Designing a minibinder against a HepT-like protein

The target is a HepT-like domain-containing protein from Chloroflexota.

Target sequence: MSSSEHLRATVAPGSLAHRIRIDVTDLDRVVQRASSSWHGAQGASPDALVYVESVALNLHGFYSGVERLLELIARHIDRAVPGGDAWHQELLSQMTREVPGVRPAVLSADRAVSLNDLRRFRHIVRHLYTVHLDPERMRPLLSALPALWDEVRADLLAFAEFLEDLAERQSSSDR

Starting binder sequence: SLTRKDQALIMISIAILIFENSPNQTEKLKKDIRELKELKRKAEEGGDLPKIMKEFFEILEDYVQ

The two are predicted to dock like this:
């Protein structure tokens, strides 16, 4: 691969901001669809198995989508990705810190704690409960998910704005 | 808006339901269910959430392989 093609393979701040905005929109739909499906199925849920699978997918997709974005930031902005046994927790902790001269904090400390608790809970519950998740038992968590998402979403979008401003400055400097 | 208290209460409540529906109700499991219910009560009363969640996860980790 040529040097020029290698350099073009690097993720620019504007490309990462675009990725964040797309994934945020997808996660918006996941969270909204879970809420809307619950209200739409209140009278008679015709297929509890399909709903349980949707709940499981929404929770997995929510955390995995957020974690993937944080990992991209660590890889392409920080150039330092945690690799030890506690890398999931270290990634969240890394995102609460400013990297001087590079980027502001991505997440507040409170949102990182909430995300870490959700990560630990999801992992442990999978080991404890081998049966399909019952929608009624998951309803309280699903009811709280939109509020947690609103807070995390605000943090991610603020960081996307930072990346867009950075990309604009770099474009102006290249003239 | 979701608070950390609301999240904690939901997680503890789900864990209690899972434990109460376990087919093998050993004396250890019954004791742990009582402890989870006490943690839920402490959270409802505005207790120390970091301490409550630490104890919560310590209970659950005994059951992870």
């Amino acid at each position: 691969m040529s040097s020029s093609e290698h350099l073009r393979a690097t993720v620019a701040p504007g490309s990462l901001a675009h990725r964040i905005r797309i994934d945020v929109t997808d996660l918006d739909r996941v969270v909204q669809r879970a809420s809307s499906s619950w209200h739409g199925a209140q009278g008679a849920s015709p297929d509890a198995l399909v709903y349980v699978e949707s709940v499981a997918l929404n929770l997995h997709g929510f955390y995995s989508g957020v974690e993937r974005l944080l990992e991209l930031i660590a890889r392409h902005i920080d150039r330092a990705v945690p690799g030890g046994d506690a890398w999931h927790q270290e990634l969240l902790s890394q995102m609460t810190r400013e990297v001087p001269g590079v980027r502001p904090a991505v997440l507040s400390a409170d949102r990182a704690v909430s995300l870490n608790d959700l990560r630990r809970f999801r992992h442990i519950v999978r080991h404890l409960y081998t049966v399909h998740l019952d929608p009624e038992r998951m309803r309280p968590l699903l009811s709280a998910l939109p509020a947690l998402w609103d807070e995390v979403r605000a943090d991610l979008l603020a960081f996307a704005e930072f990346l867009e401003d950075l990309a604009e400055r770099q474009s102006s400097s290249d003239r | 808006s979701l608070t950390r208290k609301d999240q904690a209460l939901i997680m503890i409540s789900i864990a209690i339901l899972i434990f109460e529906n376990s087919p093998n109700q050993t004396e250890k499991l019954k004791k742990d269910i009582r402890e989870l219910k006490e943690l839920k009560r402490k959270a409802e009363e505005g207790g120390d959430l970091p301490k409550i969640m630490k104890e919560f996860f310590e209970i659950l980790e005994d059951y992870v392989q």

All structures and effects on binding described here are computed predictions, not laboratory measurements.

The first mutant combines Asp6Glu in the binder's first helix, Asn24Asp in a loop and Ala43Val in the second helix. None of the old residues has a steady contact with the target. Predicted binding is essentially unchanged, and the starting binder remains the best design so far. The new side chains also stay clear of the target, which probably explains the indifference, although a few contacts rearrange elsewhere.

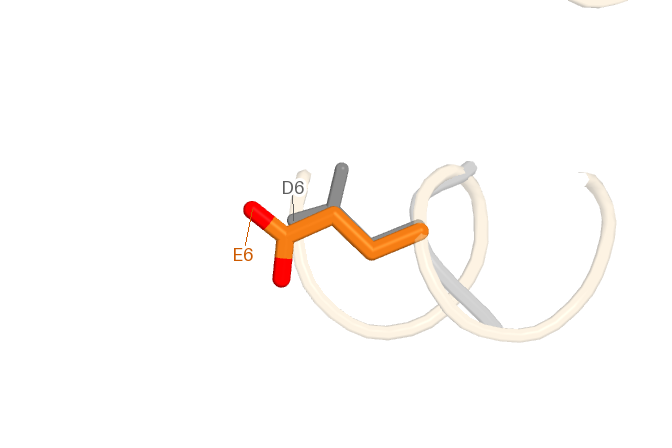
The Asp6Glu site, with no target residue near enough to draw; close-ups show the old side chain in gray, the new one in orange and target residues in blue. Throughout, dashed lines are the polar contacts of just the one model drawn; the description keeps to bonds found in a majority of the models.

Arg4Tyr alters a first-helix residue that lies against the target's Val113 and forms a salt bridge with its Asp110. The swap is predicted to be neutral and is not kept. Tyrosine preserves the Val113 contact and hydrogen bonds to the target's Asp117. Either the new bond compensates for the salt bridge, or that bridge contributes little.

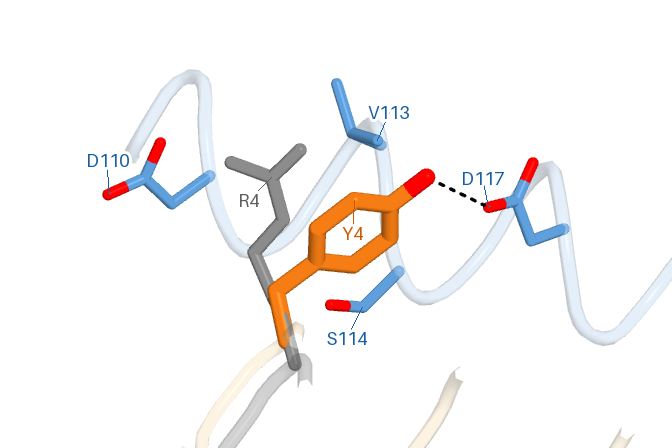
Arg4Tyr beside target residues Asp110, Val113, Ser114 and Asp117.

The next mutant carries Ile10Pro, Met53Tyr and Phe56Tyr. The binder's Ile10 rests on the target's Pro140, while in the third helix Met53 grazes the target's Asp117 and Phe56 meets its Phe121. The combination is predicted to be severely damaging and is dropped. No reliable bound arrangement emerges. Proline is a natural suspect because it interrupts a helix's backbone hydrogen bonding, but the tyrosines could also be responsible.

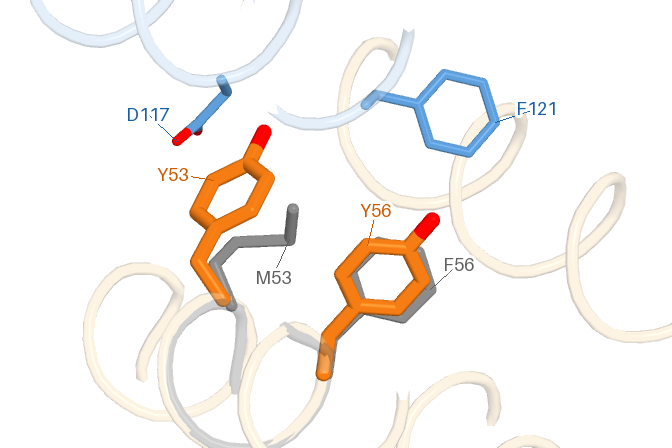
Phe56Tyr and Met53Tyr laid onto the earlier design's pose, near target residues Asp117 and Phe121.

Met11Phe changes a first-helix residue that touches the target's Asp117, Leu118 and Phe121. Predicted binding is improved, and this becomes the best design so far. Phenylalanine has the same partners, so the gain may come from a broad, rigid ring filling this largely hydrophobic site better than a flexible chain. Elsewhere, the binder's Ile18 reaches the target's Leu133, while its Gln7 loses a hydrogen bond and its Phe19 a contact.

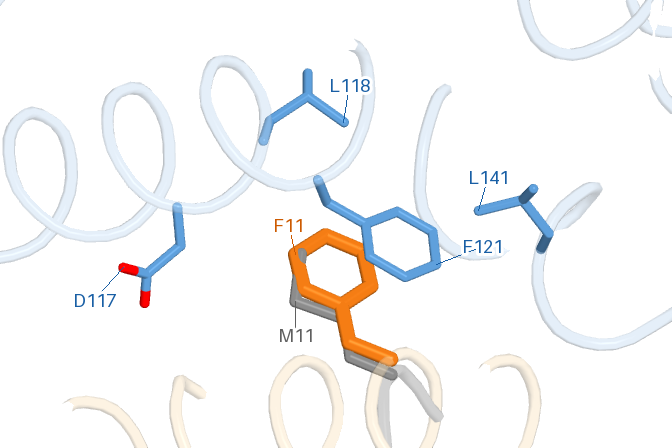
Met11Phe among target residues Asp117, Leu118, Phe121 and Leu141.

Phe11Val replaces that ring, which sits against the target's Asp117, Leu118 and Phe121. This mutant scores far below the best design so far, so phenylalanine stays. The model cannot place the binder with confidence. Valine is hydrophobic too, but it is short and less suited to a helix, suggesting that this position needs reach as well as nonpolar character.

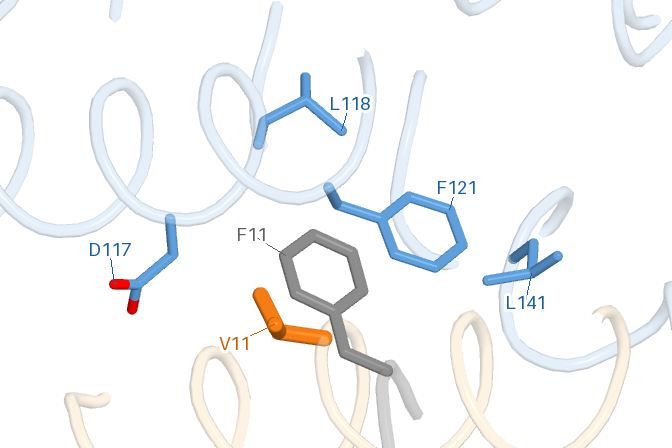
Phe11Val with target residues Asp117, Leu118, Phe121 and Leu141.

Ser22Asn falls in the loop after the binder's first helix, where serine has no lasting contact with the target. The swap is predicted to be beneficial and is carried forward. Asparagine only brushes the target's Val131, which hardly explains the gain. An effect on the shape of the loop is possible.

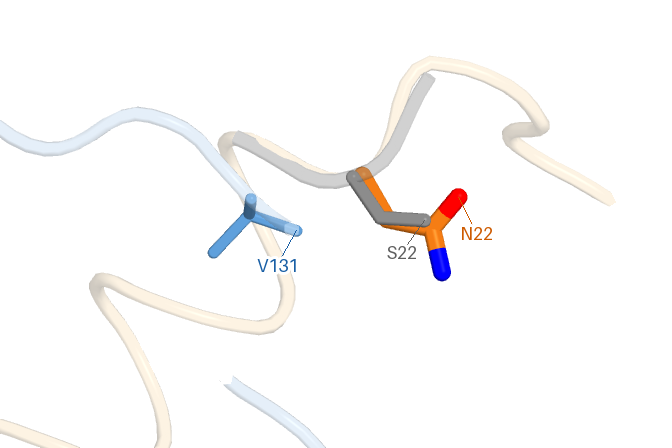
Ser22Asn near the target's Val131.

Arg4Glu reverses the charge of the binder residue that touches the target's Val113 and pairs with its Asp110. It is predicted to destabilize the complex greatly, and arginine is retained. Glutamate ends up close to Asp110, putting like charges together. Since uncharged tyrosine was tolerated here, repulsion is a likelier cause than the missing salt bridge alone.

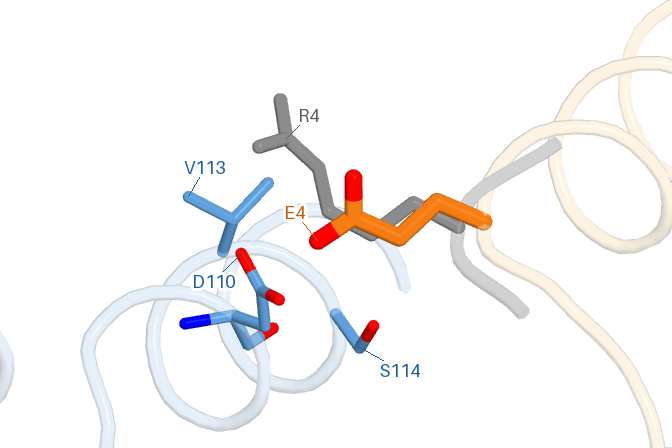
Arg4Glu facing target residues Asp110, Val113 and Ser114.

Leu2Val, Ile10Ser and Phe11Asn are made together. At this stage the binder's Leu2 touches the target's Ala144 and Ala147, and its backbone hydrogen bonds to Glu151. Ile10 contacts the target's Pro140, Leu141 and Ala144, and Phe11 its Asp117, Leu118, Phe121 and Leu141. The mutant is predicted to be strongly deleterious and is discarded. It has no dependable docked position. Small polar residues at 10 and 11 would cover this hydrophobic surface poorly, though no single swap can be blamed.

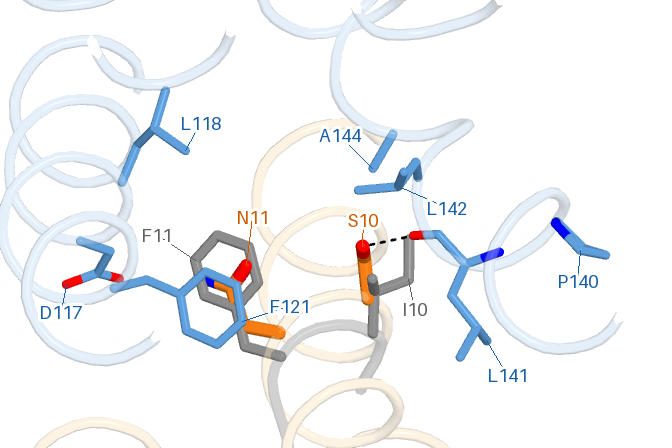
Phe11Asn and Ile10Ser with target residues including Leu118, Phe121, Pro140 and Leu141.

Another mutant brings Gln7Leu, Ile10Met and Asn21Gly to the first helix. The binder's Gln7 lies against the target's Ser114 and hydrogen bonds to its backbone, Ile10 meets the target's Pro140, Leu141 and Ala144, and Asn21 touches its Leu133. The set is predicted to be advantageous, giving a new best design so far. Leu7 now reaches the target's Ser114, Ala144 and Leu148, Met10 its Leu141, Leu142, Ala144 and Leu145, and Gly21 just skims its His132. The binder's Thr3 also engages the target's Leu148 and Glu151 as Leu2 loses its alanine contacts. Wider hydrophobic coverage plausibly outweighs the lost hydrogen bond, but the credit belongs to the swaps as a group.

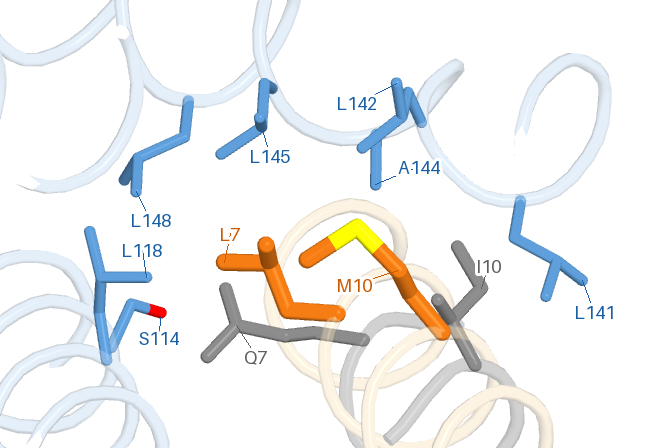
Gln7Leu and Ile10Met with target residues including Ser114, Leu141, Ala144, Leu145 and Leu148.

Leu2Phe, Ser13Asp and Tyr63Asn come next. The binder's Leu2 now has no steady partner, its first-helix Ser13 lies against the target's Leu141, and its third-helix Tyr63 makes only a glancing contact with the target's Leu128. Predicted binding is sharply reduced, and the swaps are not adopted. Phe2 finds no partner, Asn63 still grazes Leu128, and Asp13 sits against Leu141. Pressing a charge against a leucine may be costly, since the carboxylate gives up water without gaining a polar partner.

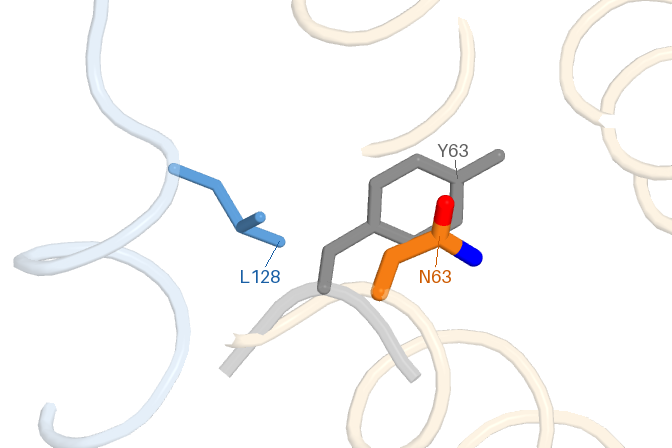
Tyr63Asn, one of this mutant's swaps, beside the target's Leu128.

Tyr63Asn is then made alone, again replacing the ring that skims the target's Leu128. It is predicted to be tolerated, with no real gain, so tyrosine stays. Asparagine makes a similarly faint contact, and the binder's Glu61 additionally touches the target's Ile124. The previous loss therefore probably involves Ser13Asp, Leu2Phe or both.

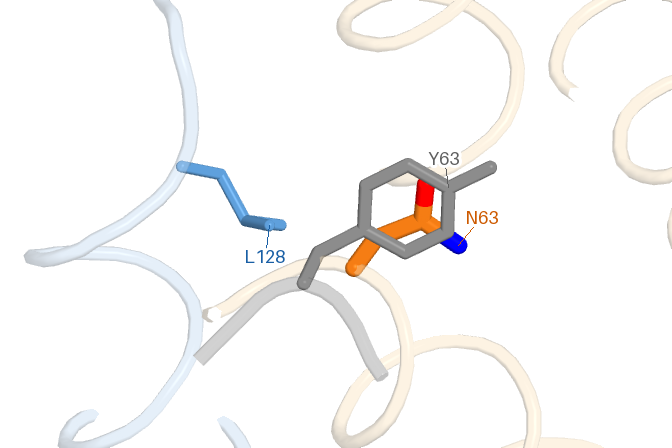
Tyr63Asn on its own, beside the target's Leu128.

Thr3Trp, Leu7Phe, Ser13Gln and Tyr63Leu form the following mutant. Thr3, in the binder's opening loop, touches the target's Leu148 and hydrogen bonds to its Glu151. Leu7 meets the target's Ser114, Ala144 and Leu148, Ser13 its Leu141, and Tyr63, faintly, its Leu128. Together the swaps are predicted to be highly damaging, and all are set aside. No trustworthy complex is obtained. Bulky rings at 3 and 7 might crowd the surface around Leu148, but the individual effects cannot be separated.

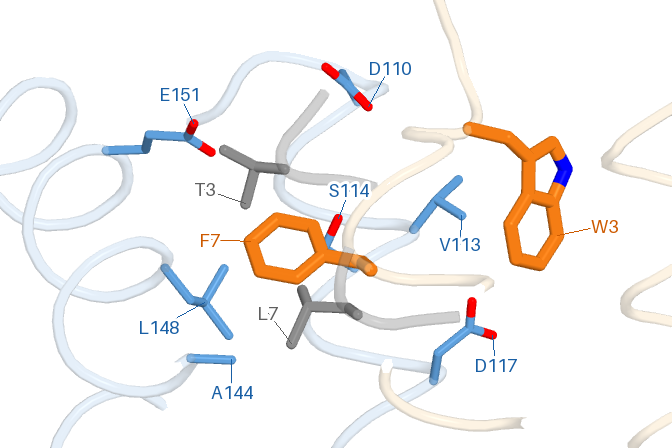
Leu7Phe and Thr3Trp with target residues including Ser114, Ala144, Leu148 and Glu151.

Phe56Asn changes the third-helix ring that rests against the target's Phe121. The mutant scores well below the best design so far, by a large margin, and is dropped. Asparagine makes no steady target contact, and the binder's Phe19 loses its hold on the target's Leu128. The ring may both cover Phe121 and support neighboring binder side chains.

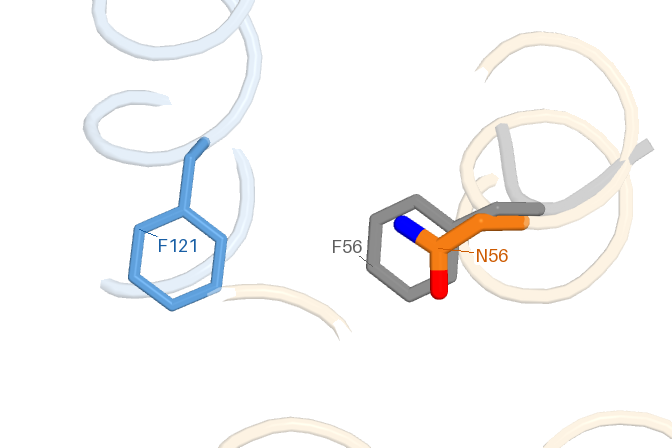
Phe56Asn opposite the target's Phe121.

Phe56Gln puts a longer amide in place of the same partner of the target's Phe121. Predicted binding is reduced, though less severely than with asparagine, and phenylalanine is kept. Glutamine just reaches Phe121, and the binder's Phe19 again loses the target's Leu128. The extra length may recover a little contact, but neither amide appears to replace a hydrophobic ring.

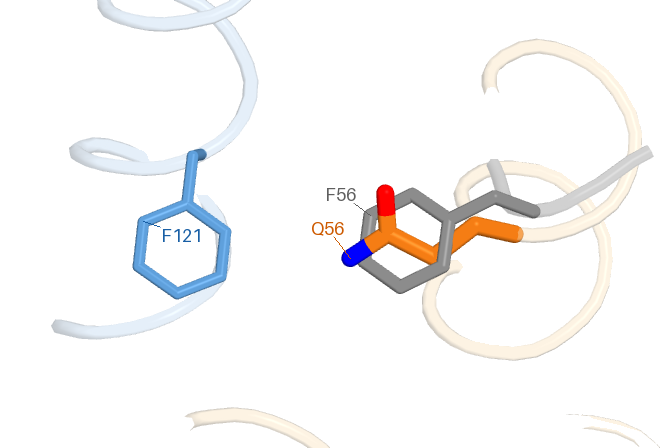
Phe56Gln opposite the target's Phe121.

Thr3His alters the binder loop residue that touches the target's Leu148 and hydrogen bonds to its Glu151. The swap is predicted to be deleterious and is not carried forward. Histidine keeps a hydrogen bond to Glu151 but lies against the target's Ala147 instead of Leu148. Preserving the bond is evidently not enough, perhaps because threonine fits more snugly beside the leucine.

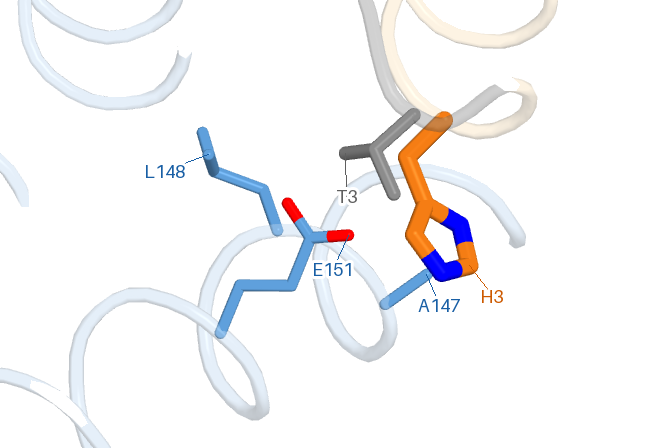
Thr3His with target residues Ala147, Leu148 and Glu151.

Arg4Lys, Phe11His and Glu61Gln are combined. The binder's Arg4 touches the target's Val113 and pairs with its Asp110, Phe11 contacts its Asp117, Leu118 and Phe121, and Glu61, in the third helix, forms a salt bridge with its Arg120. This mutant is predicted to destabilize the complex severely, leaving the best design so far in place. Its position on the target is unresolved. Lysine conserves the charge at 4, so the more polar ring at 11 and the removal of the charge at 61 are likelier causes, though neither is tested alone.

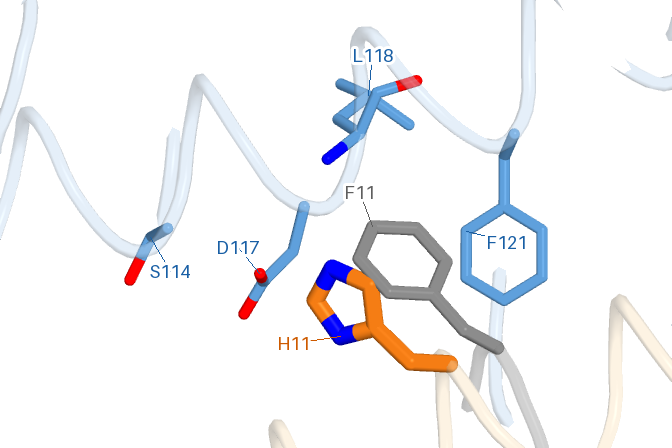
Phe11His among target residues Ser114, Asp117, Leu118 and Phe121.

Leu2Phe, Met10Ile, Phe11Met and Lys31Glu make up the next mutant. The binder's Leu2 and its second-helix Lys31 have no steady target contacts. Met10 touches the target's Leu141, Leu142, Ala144 and Leu145, and Phe11 its Asp117, Leu118 and Phe121. The mutant scores above the best design so far and takes its place. The binder shifts on the target, and Phe2 settles against the target's Ala144, Ala147 and Leu148, with a backbone hydrogen bond to Glu151, while the binder's Thr3 lets go. Ile10 meets the target's Pro140 and Leu141, Met11 its Asp117 and Phe121, and Glu31 nothing steadily. The backbone of the binder's Leu17 gains a hydrogen bond to the target's Arg137.

The ring at position 2 may supply a new anchor, but it found no partner in an earlier mutant, and no swap is isolated here. Positions 10 and 11 have also returned to their starting residues, which suggests that the best choice at one site depends on its neighbors and on how the binder sits.

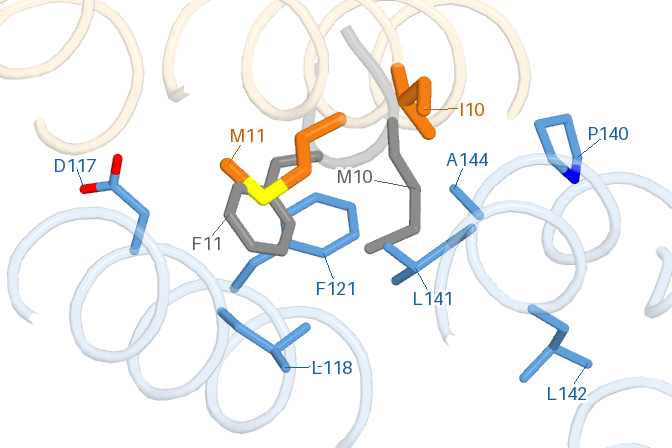
Met10Ile and Phe11Met with target residues including Asp117, Phe121, Pro140 and Leu141.

This last mutant is the best design overall. It differs from the start by Leu2Phe, Gln7Leu, Asn21Gly, Ser22Asn and Lys31Glu, its predicted binding is greatly improved, and its interface is modelled with confidence.

Final binder sequence: SFTRKDLALIMISIAILIFEGNPNQTEKLKEDIRELKELKRKAEEGGDLPKIMKEFFEILEDYVQ

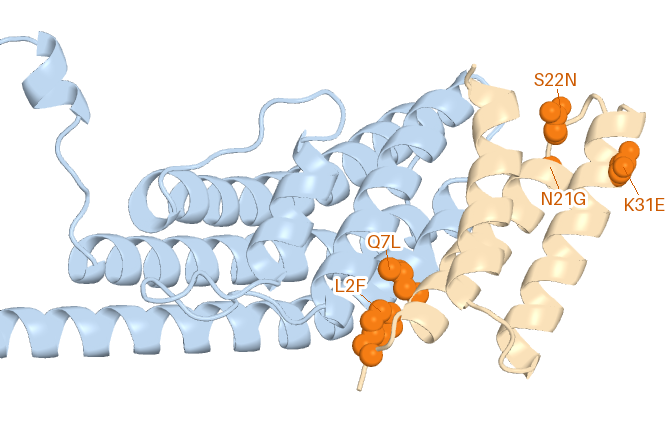
The whole final complex, with the target in pale blue, the binder in pale orange and side chains that differ from the start as orange spheres.

The predictions favor a binder that covers the target's hydrophobic surface around Phe121 and Leu141 with its first and third helices. The clearest preferences are for a large nonpolar side chain, methionine or phenylalanine, at binder position 11 and for phenylalanine at 56. The better designs also carry leucine at 7 and isoleucine or methionine at 10, and cover the target's Leu148 while hydrogen bonding to its Glu151, through Thr3 or Phe2 depending on the pose. The binder's Ile14, Phe57, Leu60 and Val64 extend the nonpolar contact over the target's Phe121, Ile124 and Leu141, though they were never varied.

At the edges, the final model pairs the binder's Arg4 with the target's Asp117 and its Glu61 with the target's Arg120. Tyrosine is tolerated at 4, and asparagine at 63. The predictions argue against a negative charge at 4, valine at 11, amides at 56 and histidine at 3. With less certainty, because these swaps came in groups, they also disfavor proline or serine at 10, polar residues at 11, aspartate at 13 and bulky rings at both 3 and 7.